The target was TsaB from Candidatus Kuenenbacteria, the dimerization subunit type 1 of the tRNA (adenosine(37)-N6)-threonylcarbamoyltransferase complex.

Target sequence: MILFINTASSENITLALLDGKGEILVKKKIAAKYKQSEKLLVGIDRLMGGRKNLKKLIGIIAVKGPGSFTALRIGITTANTMAFGLRIPVVGVTDGLLEKLIKEGVSNLKKAKVGNYVMPEYGAEPNITTKKQ

Starting nanobody, numbered sequentially: QVQLQESGGGLVQPGGSLRLSCAASGSFLSAYTMGWYRQAPGKQREQVATINFLGLTNYADSVKGRFTISRDNAKNTVYLQMNSLKPEDTAVYYCNAARDTDDLGLDESWGQGTQVTVSS

Modelled complex:
Amino acid sequence: MILFINTASSENITLALLDGKGEILVKKKIAAKYKQSEKLLVGIDRLMGGRKNLKKLIGIIAVKGPGSFTALRIGITTANTMAFGLRIPVVGVTDGLLEKLIKEGVSNLKKAKVGNYVMPEYGAEPNITTKKQ
Amino acid sequence: QVQLQESGGGLVQPGGSLRLSCAASGSFLSAYTMGWYRQAPGKQREQVATINFLGLTNYADSVKGRFTISRDNAKNTVYLQMNSLKPEDTAVYYCNAARDTDDLGLDESWGQGTQVTVSS
């Protein structure tokens, strides 16, 4: 399964689980004006039916913009941390409708390597390859 | 409003097996996360096993490898297969149906419970 995370809005979170072909298995929109980090983690836990099922993920798609910088950072940090712990690829996507974001994300996952991270900026490389600041 | 009725409890010797059933009426279970919970005398109710709307399962560490939750949407029924039963498994077992509200609250229904007693 592939996890899709969109926290670009400061008011709600969109999560989806996809099969290996990118078909939507379930989509959830969560009201998240407050406690966005906590609600993101609870939402993922409930979608997966518990934390042990995170091992069934083969990739993560995170929206990296446009949107609220604070809200985007929450989703991207969660996606990167999960990808690191699970040793799976994570990719960023920008702009467009949900179906287009998913299609782009699934395509990018086929080319992705474990260890690359999503940045909230304009396609920036992981911090390992960029100068500080 | 979903209504839940458990069955299949009883007396069993250590090492024995039981299969609990939870029949639902008033709504289809396909949209719900179903669960089995248990409460021993003097203890708080604890989660035993859950199965969500995608069929993903979760088990308490104490029952992992011995218990299996399953669902049969055609019969609107959820099961708990309990193998290698221990005296510590003695409790009232409750069926639960839950679905998320938009704010991640829970819309829950509970069964009346069925007694499981594991004794030599």

All structures and binding verdicts here came from computed predictions, not measurements.

The first mutant was D102M/L106M, in the nanobody's CDR3. D102 had a backbone-to-backbone hydrogen bond with the target's A31, and L106 rested against the target's R46. The pair made predicted binding weaker than in the baseline (the best design so far, here the starting one). No reliable pose emerged, so neither methionine could be singled out.

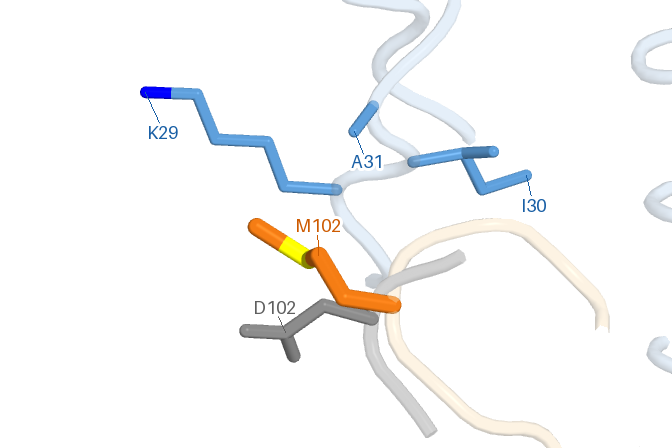
D102M near the target's K29, I30 and A31, with the old side chain gray, the new one orange and target residues blue. In every panel, a dashed line is a polar contact in that particular model; only those that persist from model to model count as bonds in the text.

Next came L56A/T57G in CDR2. L56 sat against the target's M1, M48, N53 and K56, while T57's backbone hydrogen-bonded to that same N53. The mutations left the modelled hold on the target looser, with no dependable placement. Alanine may have given up too much nonpolar surface, or glycine may have made the loop too flexible.

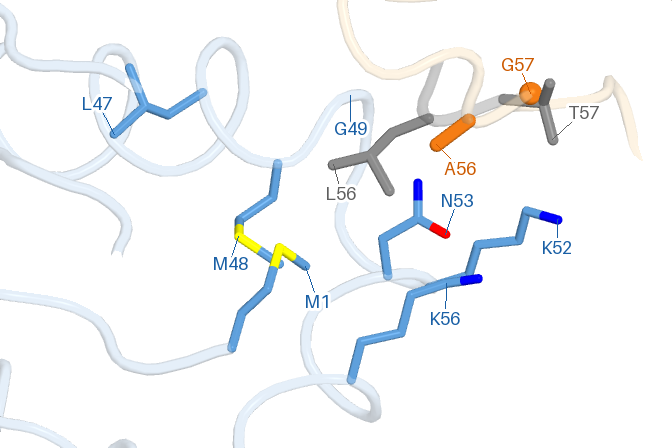
L56A/T57G overlaid on the baseline pose, near the target's M1, M48, N53 and K56.

N52T/L54V also changed CDR2. N52 hydrogen-bonded to the backbone of the target's L47 and lay against G49, while L54 touched the target's L17, L25 and V26. This mutant was expected to surpass the baseline in binding, and it took over that role. T52 only grazed G49, V54 kept L25 and V26, and the nanobody's F53 lost its contact with V26. Those losses did not explain the gain, though shorter, beta-branched side chains may have suited the loop's shape.

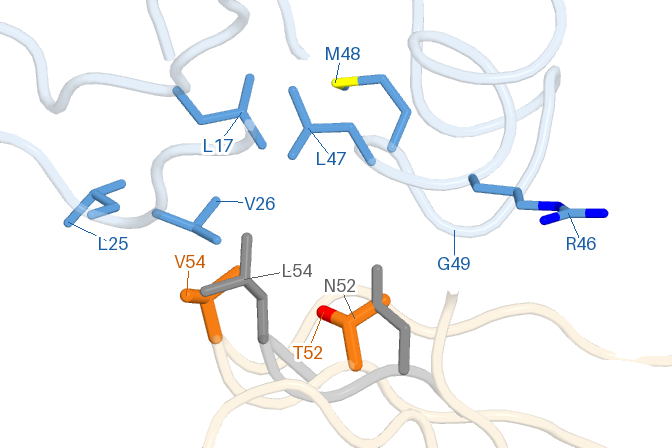
N52T/L54V beside the target's L17, L25, V26, L47 and G49.

L56Y replaced the leucine that now touched the target's M1, M48 and N53. The resulting complex was likely far looser than the baseline's, and the nanobody could not be placed with confidence. A rigid ring with a hydroxyl probably fitted poorly where leucine had met the two methionines.

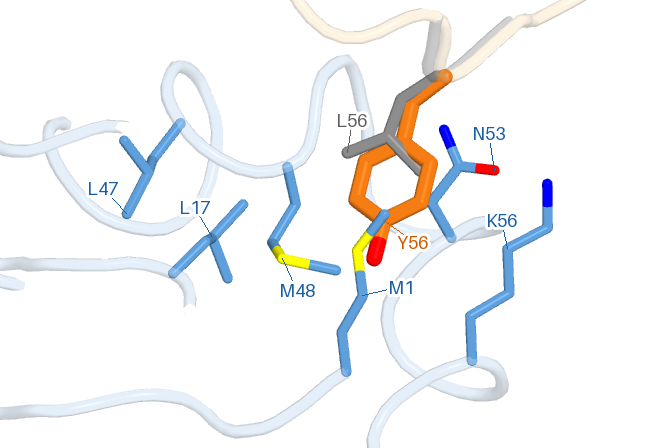
L56Y superimposed on the baseline pose, by the target's M1, M48 and N53.

R99K changed a CDR3 residue with no consistent target contact. In the prediction it seemed to enhance affinity, and it was carried forward. K99 made no lasting contact either and kept the positive charge, so any benefit was presumably indirect, perhaps through the loop's conformation.

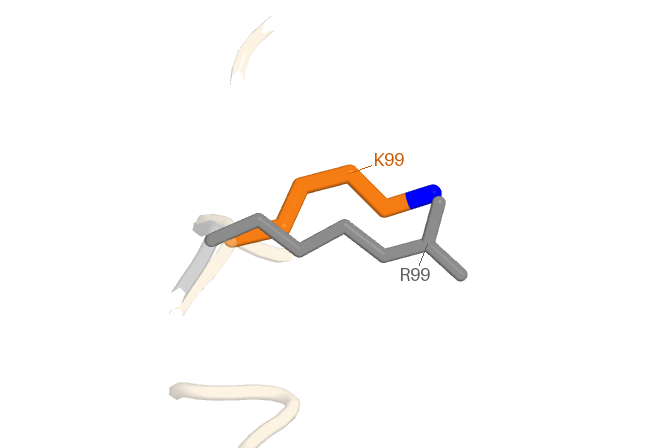
R99K, with no target residue close enough to be drawn.

T57P/L106Q touched both loops, at T57's backbone bond to the target's N53 and L106's contact with the target's R46. Put simply, this nanobody was predicted to stick about as tightly as before, so the baseline stayed. Both interactions survived, although the nanobody's L104 lost touch with the target's G43. Proline can still accept a hydrogen bond through its carbonyl, and glutamine can lie along an arginine, which may explain the tolerance.

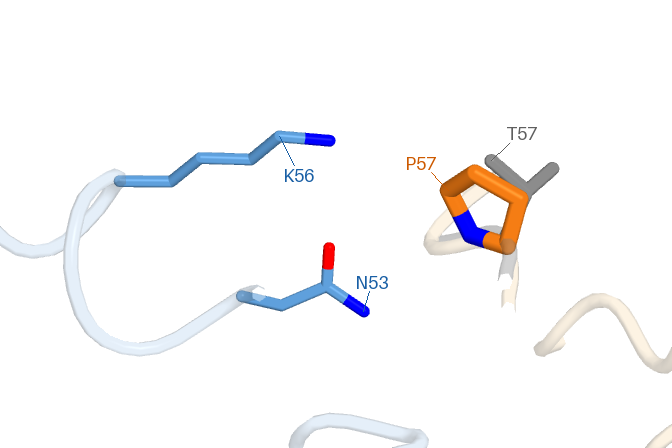
T57P next to the target's N53 and K56.

In T52L/T57D, the outgoing T52 just brushed the target's R46, L47 and G49, and T57 supplied the backbone bond to the target's N53. Computed binding became far weaker, and the pose was uncertain. Leucine could have crowded the loop, or aspartate could have put a charge in an awkward place.

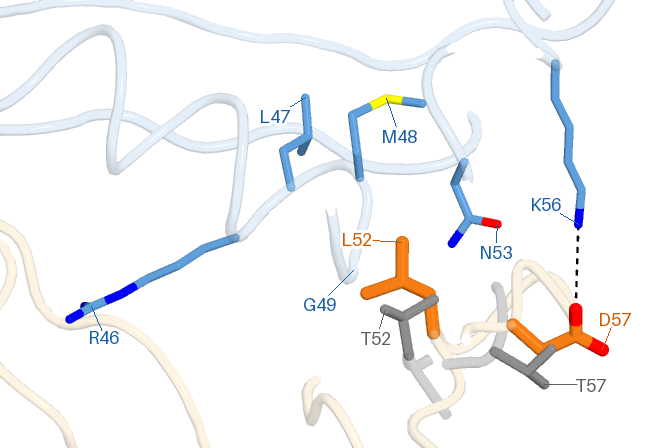
T52L/T57D near the target's R46, L47, G49 and N53.

T52G/L104I paired that lightly engaged threonine with a heavily engaged CDR3 leucine. L104 nestled against the target's I30, K39, V42 and G43, and its backbone hydrogen-bonded to R46. The predicted grip ended up much looser, with no trustworthy arrangement of the chains. Isoleucine branches closer to the backbone and may have fitted badly, but glycine could equally have unsettled CDR2.

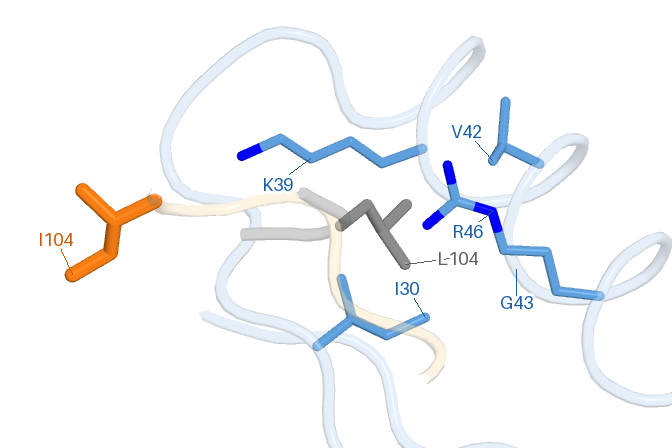
L104I laid onto the baseline pose, among the target's I30, K39, V42, G43 and R46.

L56E returned to the leucine beside the target's M1, M48 and N53. This mutant was expected to fall far short of the baseline in binding, and it found no convincing pose. Despite the target's lysines nearby, a carboxylate was probably costly to bury against methionines.

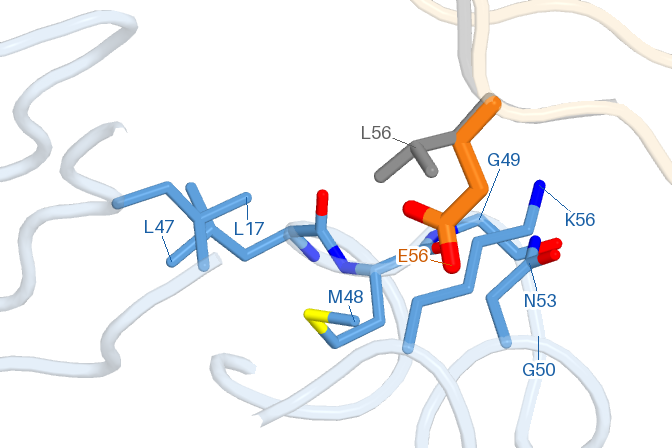
L56E overlaid on the baseline pose, near the target's L47, M48, N53 and K56.

L56D/T57S changed the same leucine along with the threonine whose backbone bonded to the target's N53. The complex was likely much looser than the baseline's, and its geometry was unresolved. Given the glutamate result, aspartate was the likelier cause, though serine was never tested alone.

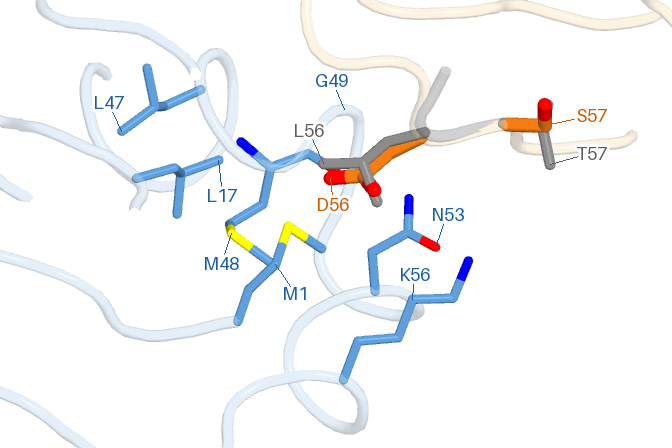
L56D/T57S shown on the baseline pose, with the target's M1, M48 and N53.

L104Y/L106Y replaced two CDR3 leucines, the first lying against the target's I30, K39, V42 and G43 and the second against R46. The pair seemed to diminish predicted affinity sharply, leaving no credible binding mode. The space between the target's strand and helix may have been too small for a ring at 104.

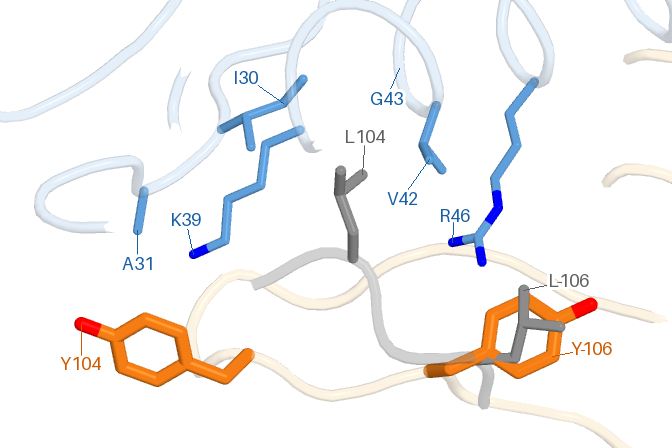
L104Y/L106Y superimposed on the baseline pose, near the target's I30, K39, V42 and R46.

V54L restored the original leucine where valine was touching the target's L25 and V26. Put simply, the nanobody was predicted to stick less tightly. L54 kept both contacts and regained the target's L17, so reaching more residues did not help. This isolated a preference for valine in this background, perhaps because it let the loop seat better.

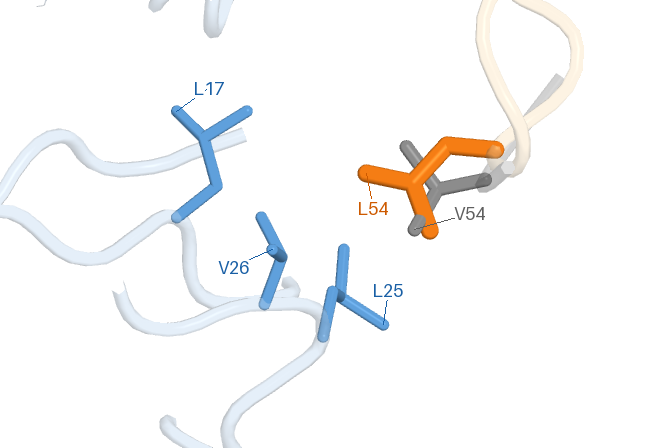
V54L beside the target's L17, L25 and V26.

L104Y/L106F again changed the leucines that covered the target's I30, K39, V42, G43 and R46. Modelled binding was far weaker, with no well-defined pose. Omitting the hydroxyl at 106 brought no rescue, which was consistent with a problem at Y104, although a ring at 106 might also have been unwelcome.

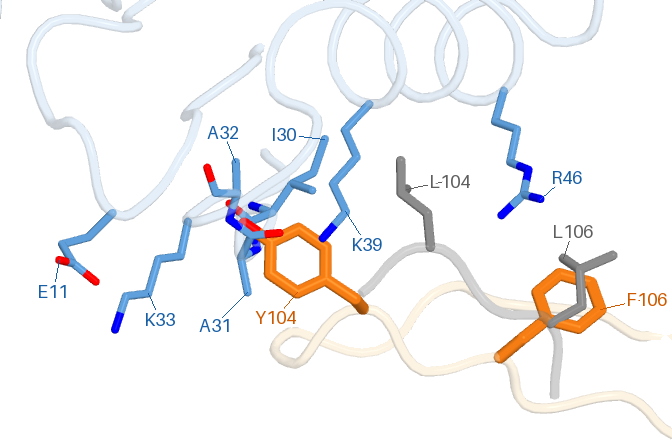
L104Y/L106F laid onto the baseline pose, near the target's I30, A31, K39 and R46.

L56Y/N58T combined a change to the leucine on the target's M1, M48 and N53 with one to an asparagine that skimmed the target's G49, G50 and K52. It left the computed hold far looser and the placement in doubt. L56Y had done that alone, so little could be learned about T58.

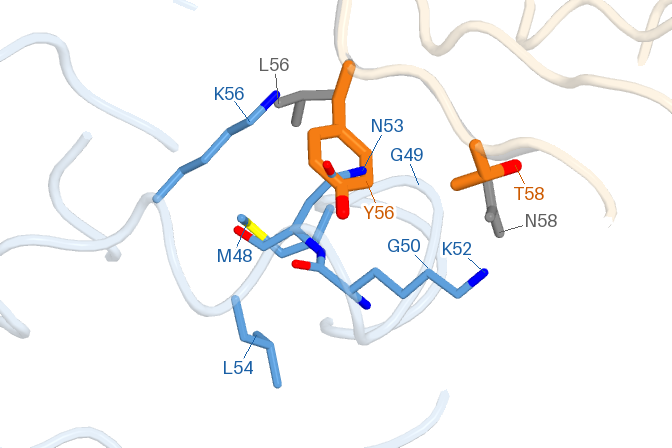
L56Y/N58T overlaid on the baseline pose, by the target's M48, G49, K52 and N53.

F53V/D102Y changed one residue in each loop. The nanobody's F53 by then had no stable target contact, and D102 made its backbone bond with the target's A31. The mutant was expected to surpass the baseline in binding by a wide margin, and it became the new baseline. V53 settled against the target's V26, while Y102 kept the backbone bond and lay across K29, I30 and A31. The nanobody's N58 also gained a hydrogen bond to the backbone of the target's G49, and its D100 packed against the target's K28. A compact valine and a broad ring plausibly each fitted the target's strands better, but their contributions were not separated.

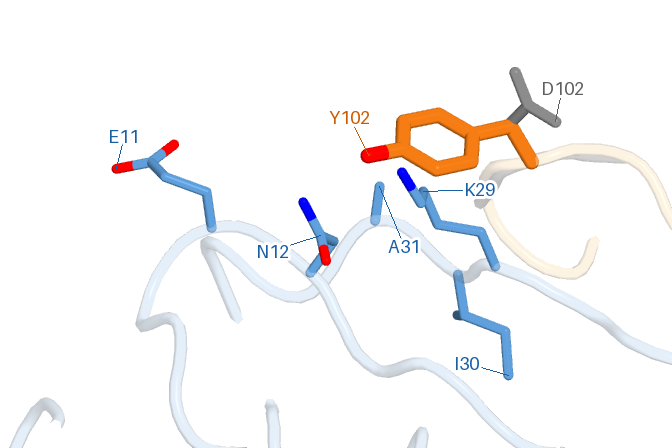
D102Y alongside the target's K29, I30 and A31.

N58I/D100R altered N58, with its new bond to the target's G49, and D100, which formed salt bridges with the target's K28 and R46. The complex was likely far looser than the baseline's, and no pose could be trusted. Arginine would have faced two positive charges, and isoleucine's side chain cannot hydrogen-bond, so either could have been responsible.

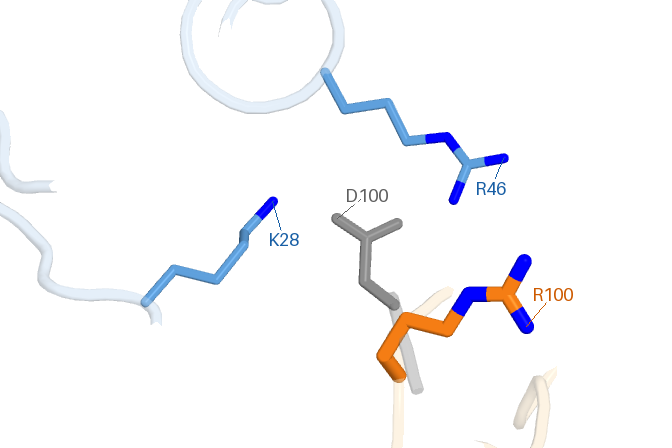
D100R shown on the baseline pose, facing the target's K28 and R46.

The best design overall carried N52T/F53V/L54V/R99K/D102Y. It was predicted to bind far better than the starting nanobody, with a confidently modelled interface.

Final sequence: QVQLQESGGGLVQPGGSLRLSCAASGSFLSAYTMGWYRQAPGKQREQVATITVVGLTNYADSVKGRFTISRDNAKNTVYLQMNSLKPEDTAVYYCNAAKDTYDLGLDESWGQGTQVTVSS

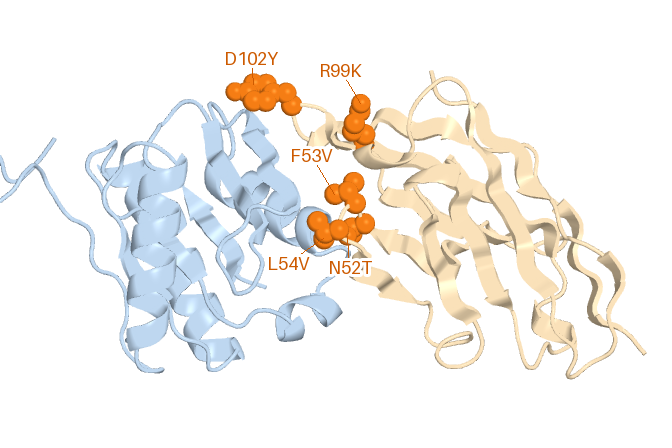
The whole final complex, with the target pale blue, the nanobody pale orange and the side chains that differ from the start as orange spheres.

In CDR2, the predictions favored compact nonpolar side chains against the target's M1, L25 and V26, with valine at 54 and, less certainly, at 53. They favored leucine at 56 against the target's M1 and M48, since every mutant with a smaller, acidic or aromatic residue there fared worse. Threonine at 52 and asparagine at 58 belonged to the best combination, and position 57 could keep its backbone bond even as proline. In the framework, D61 formed a salt bridge with the target's K52, while the nanobody's K64 sat close to that like charge; neither position was varied.

In CDR3, the predictions favored an acid at 100 facing the target's K28 and R46, tyrosine at 102 along the target's K29 to A31, and leucine at 104 between the target's I30 and the helix bearing V42. Leucine at 106, or apparently glutamine, suited the target's R46, and lysine was preferred to arginine at 99 without a steady contact. The clearest things to avoid were an acid or a ring at 56. Rings at 104 and 106 and a positive charge at 100 also looked unfavorable, though that evidence came only from paired mutations.